# An antibody Fv against an AA1-like domain

Our target is an AA1-like domain-containing protein from the fungal order Hypocreales. The site combines strands rich in aromatic side chains, a polar turn, a proline-rich loop and the target's C-terminus.

The target sequence: MRAFTAITALFAAAVAAAPAPPKEDVWVSNFLVRKTSGVDGTAVQVVSFDIPSFHCEVSNPDFPSAATQCEGGSTYFFSLVPSTEEGVEFGLEITRYFKDGSVLFGSGAVPTVCRAGGNGATDYVCTQTTPVGIFIFPQ

The starting Fv: VH: QVQLVQSGAEVKKPGASVKVSCKASGYTFTDYAIHWVRQAPGQGLEWMGRIQNKDGSAKYAPRLQDRVTMTRDTSTSTVYMELSSLRSEDTAVYYCARTYSSTRDYWGQGTTVTVSS VL: DVVMTQSPLSLPVTLGQPASISCKSSQSFEVLEGMTFLNWFQQRPGQSPRRLIYEASSRLSGVPDRFSGSGSGTDFTLKISRVEAEDVGVYYCMQNLDLIFTFGQGTRLEIK

Structure prediction before any mutation:
């Protein structure tokens, strides 16, 4: 029997002062590299990892790897790169494309521990040891 | 308001190096990359590379990668572009830019570098 | 190695008449469905470059609606429906995929 209307409709005057462009903290989980490492260098058989909403994987890439699209028609792309952080072998470069043509890019180290892969003396499987957020920024 | 202010004009001899600065203000410096673009007299725009101000990593145009180095100082919000082994064809106006497709780009005022014997 | 080829390189136009500038890429820019990483820049005499168009056809804020971009794949066009005196300058197409800026050679627009 009682209807109370709270009228709080203000015009959001969309005053478009140029907004700060988006930036994003991309959380990487389940990072895994299978590799062959020996006197002739490192060859990668698989890199795989998850970001929110997408799985990202490539088989037999070069190292450093070419940019690869994550699954599900994702706007996220990645490259496996050598880390610049001392004591860390691998890093990821992450790129995200937007409908409006904007691009975010960033990179970060992904710490791993490696164990014998079981397919010879140079075969290793390296898995993520620590949660990693990679910040990506406007380009 | 966003501003990019570049260092002044330079005159150099062939074989020397030049280091151009670009001081940023009015935004969070580490949240953006800075691009460098040059333009020789009467010529088109040539992209030289970009630097990520967060970590200092850079990507260079293949034609220049052996001679160009980009660095930054986050404490002064300043980016530097150094070009070595200068040649007469390096005579140009050098621009720094903060760009983003859907919003306004910001360009420095340009720095004239003249390479002559 | 992406090469961006513009035509014409010189474009004299009568005031109030239309102008059209072509840009061809050696490779397609359509990485994802519905996304195109082609831009158009204007450089007026003595000024820094200014972006007019992003995503092949989208105008930045403050760009007059007489400027329009179109195209897909490797072929793109910038049109000016009625050239004004302030439109004098050099126009560049540019692709920004792979975090690399590749510019076309430029098209010099002049009033004849």
């Amino acid at each position: 029997m009682r209807a109370f209307t709270a009228i709080t409709a203000l015009f959001a005057a969309a005053v478009a002062a140029a907004p700060a462009p988006p930036k994003e903290d991309v959380w990487v989980s389940n990072f895994l590299v299978r590799k062959t490492s020996g006197v002739d260098g490192t060859a990668v058989q698989v890199v795989s990892f998850d970001i929110p909403s997408f799985h990202c994987e490539v088989s037999n890439p070069d190292f450093p790897s070419a940019a690869t699209q994550c699954e599900g028609g994702s706007t996220y792309f990645f490259s496996l790169v050598p880390s610049t952080e001392e004591g860390v072998e691998f890093g990821l470069e992450i790129t995200r494309y937007f409908k409006d043509g904007s691009v975010l890019f960033g990179s970060g180290a992904v710490p791993t521990v490696c164990r014998a892969g079981g397919n010879g003396a140079t075969d290793y499987v390296c898995t993520q040891t620590t949660p990693v957020g990679i910040f990506i920024f406007p380009q | 308001q966003v501003q990019l202010v570049q260092s002044g004009a330079e005159v150099k001899k062939p074989g020397a190096s030049v280091k151009v600065s670009c001081k940023a203000s009015g935004y969070t410096f580490t949240d953006y990359a800075i691009h460098w673009v040059r333009q020789a007299p009467g010529q088109g725009l040539e992209w030289m590379g970009r630097i990520q101000n967060k970590d200092g990593s850079a990507k260079y145009a293949p034609r220049l990668q052996d001679r160009v180095t980009m660095t930054r100082d986050t404490s002064t919000s300043t980016v530097y572009m150094e070009l070595s082994s200068l040649r007469s064809e390096d005579t140009a106006v050098y621009y720094c830019a903060r760009t983003y497709s859907s919003t306004r780009d910001y360009w420095g005022q340009g720095t004239t570098v003249t390479v002559s014997s | 190695d992406v090469v961006m080829t513009q035509s014409p390189l010189s474009l004299p136009v009568t005031l109030g008449q239309p102008a059209s500038i072509s840009c061809k890429s050696s490779q397609s820019f359509e990485v994802l469905e519905g996304m195109t990483f082609l831009n158009w820049f204007q450089q007026r005499p003595g000024q820094s470059p200014r972006r007019l168009i992003y995503e092949a056809s989208s105008r930045l804020s403050g760009v007059p609606d007489r400027f329009s971009g179109s195209g897909s794949g490797t072929d793109f066009t910038l049109k000016i429906s009625r050239v004004e005196a302030e439109d004098v300058g050099v126009y560049y197409c540019m692709q920004n995929l792979d975090l690399i800026f590749t510019f076309g050679q430029g098209t010099r627009l002049e009033i004849k």

HC and LC mark the antibody's heavy and light chains, each numbered sequentially. All the structures and effects on binding we discuss are computed, and none is measured at the bench. Each trial alters the incumbent, the best design so far, and is judged against it.

## The heavy-chain loops facing the C-terminal strand

We begin with HC T30D + HC Q52F, which is predicted to be deleterious. In the starting design, HC Thr30 just grazes target Phe137, while HC Gln52 rests against target Phe105 and hydrogen-bonds to its backbone and to target Gln139. Phenylalanine cannot make those bonds, which may matter, but the variant has no reliable pose and we cannot separate the substitutions. We keep the start.

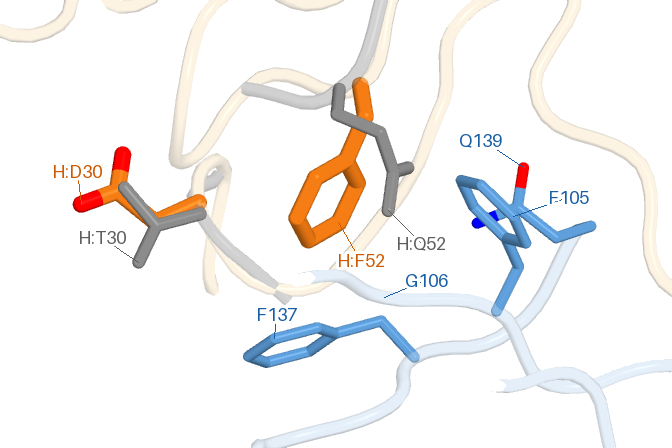
HC T30D + HC Q52F near target Phe105, Phe137 and Gln139, with old side chains gray, new ones orange and target residues blue. Throughout, dashed lines are the polar contacts of just the one model drawn; a bond that most other predictions lack is treated as absent in the text.

Next, HC Y32M + LC D98W is predicted to be neutral. HC Met32 covers target Pro21 and Pro138 as the tyrosine does. LC Asp98 only brushes target Tyr97, whereas tryptophan lies against target Ala67 and Phe77. Elsewhere, HC Lys59 gains a salt bridge to target Glu93, and HC Ser102 loses its hydrogen bond to target Ser102. The added contacts bring no net advantage, so the incumbent stays.

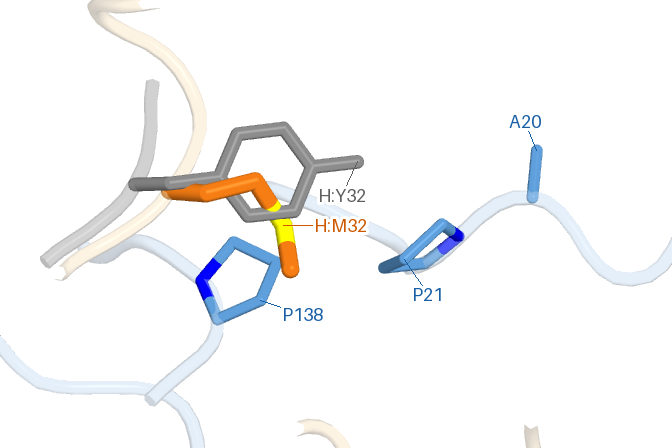
HC Y32M beside target Ala20, Pro21 and Pro138.

Now take HC K54Q, which is predicted to be strongly beneficial. Both side chains lean on target Phe137, and the only other change is the loss of that same serine-to-serine hydrogen bond, so the contacts do not explain the gain. One possibility is that removing a positive charge near target Lys23 relieves repulsion. This variant becomes the incumbent.

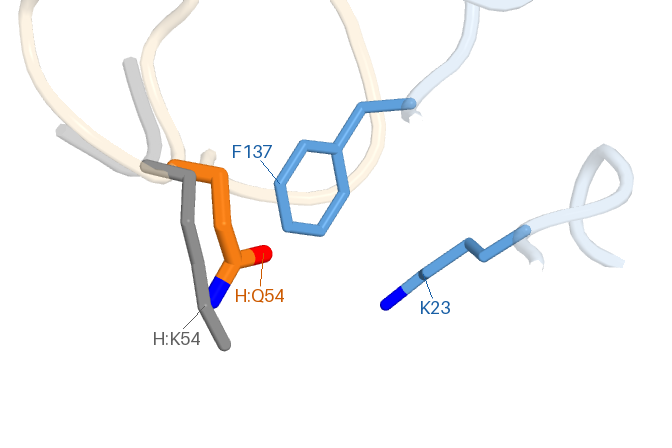
HC K54Q with target Lys23 and Phe137, the old binder laid onto the new pose.

## The polar turn and its neighbouring strands

For HC S101G, the prediction is neutral. HC Ser101 sits against target Gly101 and hydrogen-bonds to the backbone of target Asp100 and Ser102; glycine hardly reaches this turn. Other contacts rearrange, including a new hydrogen bond from HC Gln54 to target Lys23, and perhaps they compensate. We retain the serine.

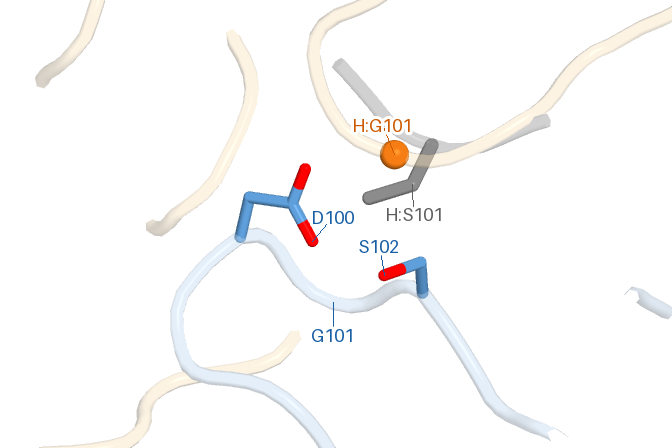
HC S101G at target Asp100, Gly101 and Ser102.

On the light chain, LC F37S + LC L99V is predicted to be deleterious. LC Phe37 spans target Tyr97, Gly101 and Val103, while serine holds no lasting contact. LC Leu99 covers target Val103 and Phe105; valine keeps Phe105 and meets target Gln139 but lets go of Val103. Both side chains shrink, so thinner hydrophobic packing is a plausible cause, and we leave the pair behind.

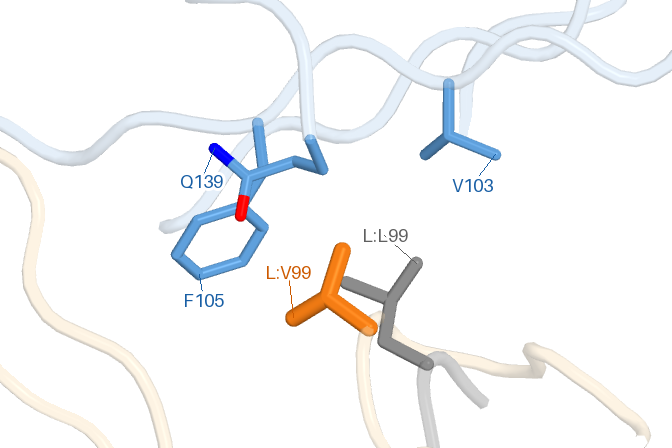
LC L99V with target Val103, Phe105 and Gln139.

What about HC Q52F alone? It is predicted to be deleterious, and is dropped. In this incumbent, HC Gln52 only skims target Phe137, Pro138 and Gln139, and phenylalanine skims just Gln139. Such faint contacts explain little, though we might infer that a rigid ring fits poorly here despite the aromatic residues nearby.

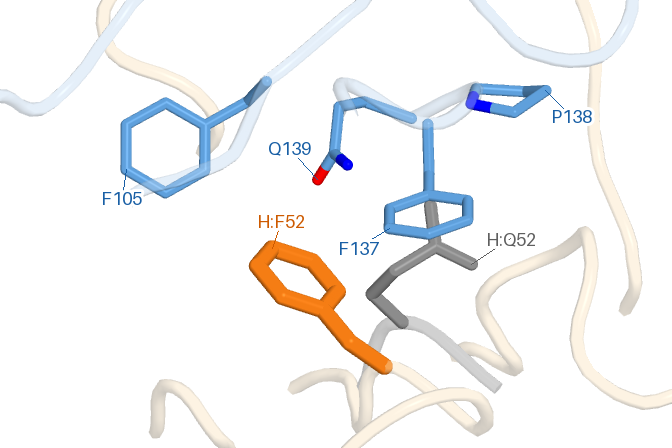
HC Q52F among target Phe105, Phe137, Pro138 and Gln139.

With LC E55D + LC L99H, the predicted effect is strongly deleterious. In the incumbent, LC Glu55 lies against target Asp100, and LC Leu99 against target Val103 and Phe105. The variant cannot be placed with confidence. Aspartate shortens the reach, and histidine brings polarity to a hydrophobic patch; either could contribute, and neither is kept.

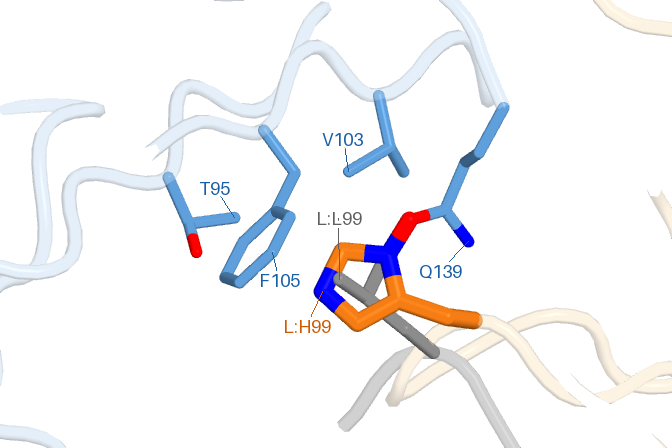
LC L99H near target Thr95, Val103, Phe105 and Gln139.

## CDR-H3 between the turn and the proline-rich loop

The pair HC T99E + HC S102H is predicted to be deleterious. HC Thr99 scarcely meets target Gln139, whereas glutamate contacts target Pro138 and Gln139 and hydrogen-bonds to the latter's backbone. HC Ser102 touches and hydrogen-bonds to target Asp100, but histidine turns to target Ala18 and Pro19, bonding to the Ala18 backbone. Leaving the turn, or burying a charge near the C-terminus, may cost more than these contacts return. The incumbent stands.

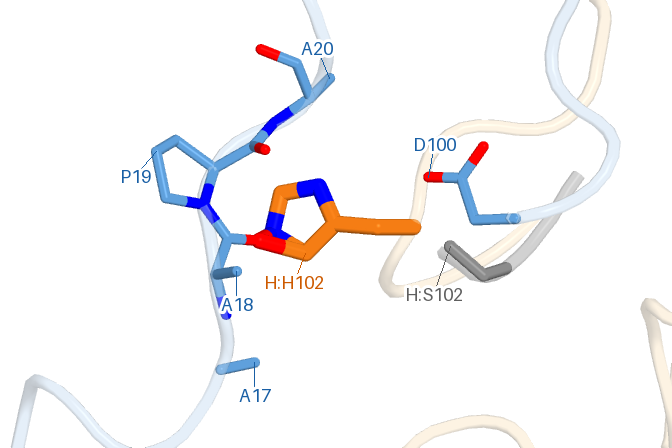
HC S102H with target Ala18, Pro19 and Asp100.

In the same loop, HC S101G + HC S102A is predicted to be neutral. Glycine again gives up the hydrogen bonds of HC Ser101, but HC Ala102 stays against target Asp100 and bonds to it through its own backbone. This suggests that neither hydroxyl is essential as long as the residues stay small. Both serines remain.

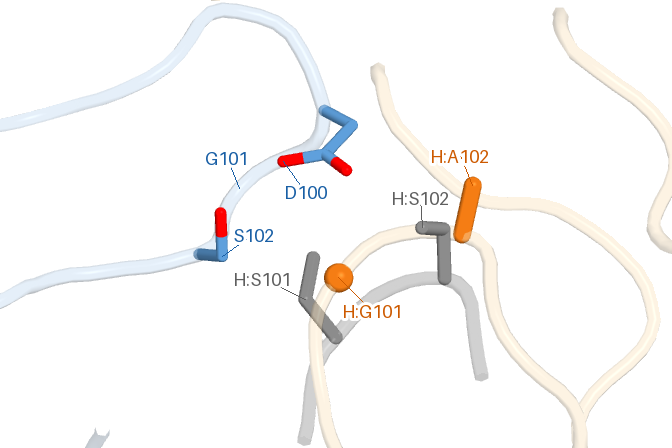
HC S101G + HC S102A beside target Asp100, Gly101 and Ser102.

Then comes HC Y32F + HC S101M, predicted to be strongly deleterious. HC Tyr32 has no persistent contact in this incumbent, while HC Ser101 fits against the backbone of the target's turn. The variant yields no trustworthy pose and is set aside. Since glycine is tolerated at HC position 101, crowding by methionine is a reasonable guess, although we cannot exclude the loss of the tyrosine hydroxyl.

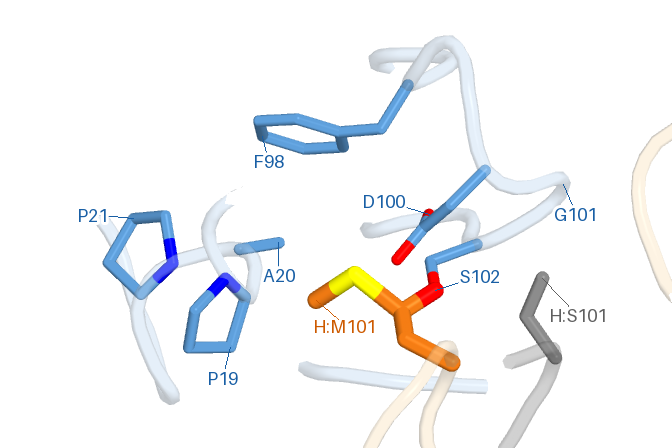
HC S101M with target Pro19, Ala20, Pro21, Asp100, Gly101 and Ser102.

## The aromatic surface and the C-terminus

Moving to CDR-L3, we find that LC D98F + LC L99W is predicted to be deleterious. LC Asp98 has no stable contact, whereas phenylalanine reaches target Ala67, Phe77 and Tyr97, with a backbone hydrogen bond to Tyr97. LC Trp99 keeps the leucine's partners, target Val103 and Phe105, and adds target Gln139. The richer contacts do not account for the result; strain from the bulky rings might. We take neither forward.

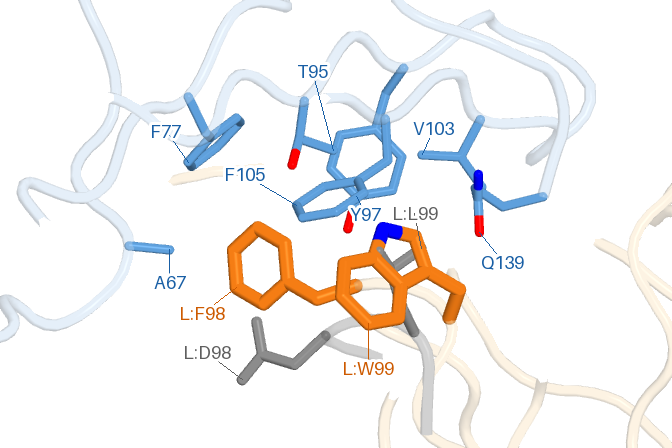
LC D98F + LC L99W with target Ala67, Phe77, Tyr97, Val103 and Phe105.

Back on the heavy chain, HC N53P + HC Y100T is predicted to be beneficial. Neither asparagine nor proline at HC position 53 holds a target contact. HC Tyr100 rests on target Ser102 and Pro138, while threonine meets target Ala20 instead. Around them, HC Ala33 gains a backbone-to-backbone hydrogen bond with target Pro138 and contact with target Gln139, and HC Thr103 reaches target Pro19. Proline may stiffen CDR-H2, or the smaller threonine may let the surfaces settle together. The credit belongs to the pair, and both enter the incumbent.

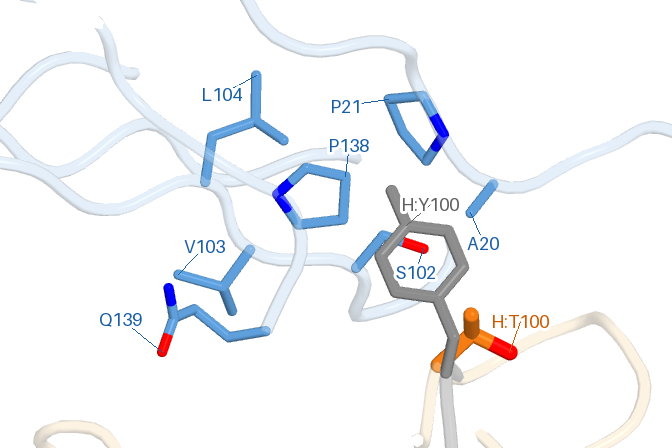
HC Y100T with target Ala20, Pro21, Ser102 and Pro138.

For the single substitution HC D55S, the prediction is deleterious. HC Asp55 only lightly touches target Ser107, and serine has no steady partner. Elsewhere, HC Gln52 loses its hydrogen bond to target Gln139, and LC Glu55 its contact with target Gly101. The aspartate may therefore act indirectly, by supporting the loop's shape or the overall pose. We keep it.

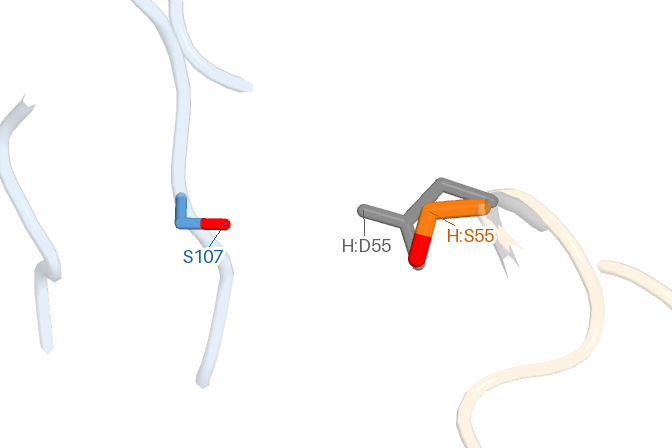
HC D55S next to target Ser107.

Across both chains, HC Q52I + LC F37H is predicted to be beneficial. HC Gln52 contacts target Phe137 and hydrogen-bonds to target Gln139; isoleucine gives up that bond and nestles against both target Phe105 and Phe137. LC His37 preserves the phenylalanine's contacts with target Tyr97 and Gly101, while LC Leu99 loses touch with target Gln139. A compact, branched hydrophobe may fit at HC position 52 where phenylalanine does not, but this trial isolates neither substitution. Both are carried forward.

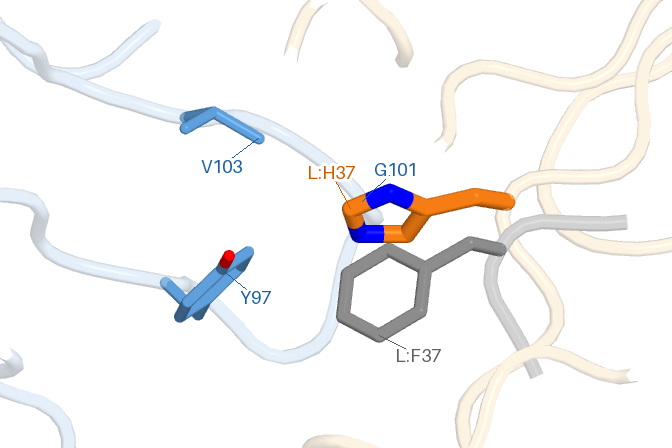
LC F37H with target Tyr97, Gly101 and Val103.

## The interface as a whole

The best design of the series carries HC Q52I + HC N53P + HC K54Q + HC Y100T + LC F37H. Together these are predicted to be strongly beneficial relative to the start, and the interface is modelled with confidence.

Its sequence: VH: QVQLVQSGAEVKKPGASVKVSCKASGYTFTDYAIHWVRQAPGQGLEWMGRIIPQDGSAKYAPRLQDRVTMTRDTSTSTVYMELSSLRSEDTAVYYCARTTSSTRDYWGQGTTVTVSS VL: DVVMTQSPLSLPVTLGQPASISCKSSQSFEVLEGMTHLNWFQQRPGQSPRRLIYEASSRLSGVPDRFSGSGSGTDFTLKISRVEAEDVGVYYCMQNLDLIFTFGQGTRLEIK

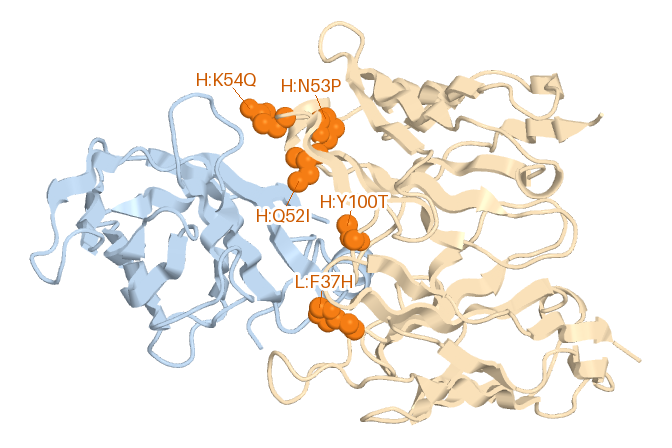
The whole final complex, with the target pale blue, the binder pale orange and side chains that differ from the start as orange spheres.

So what does this target want? At its C-terminal strand, the predictions favor uncharged glutamine over lysine at HC position 54, the only gain traced to a single substitution. They also favor HC Ile52 against target Phe105 and Phe137, along with HC Pro53 and HC Thr100, each tested only within a pair. HC Asp55 is worth keeping despite its faint contact. HC Ala33, His35, Arg50 and Thr99 hold the target's end, Pro138 and Gln139, through hydrogen bonds, and HC Asp31 forms a salt bridge with target Lys23.

At the turn around target Asp100, the predictions favor small residues at HC positions 101 and 102. On the light chain, hydrophobic Phe29, Val31, Leu32 and Met35 gather around target Tyr97, and the preferred designs keep a ring at LC position 37 and LC Leu99 over target Val103 and Phe105.

The predictions argue against phenylalanine at HC position 52 and, less directly because the evidence comes from pairs, against bulk at the turn or replacing LC Leu99. Above all, they favor side chains that fit the available space: on this surface, a larger residue can add contacts without improving predicted binding.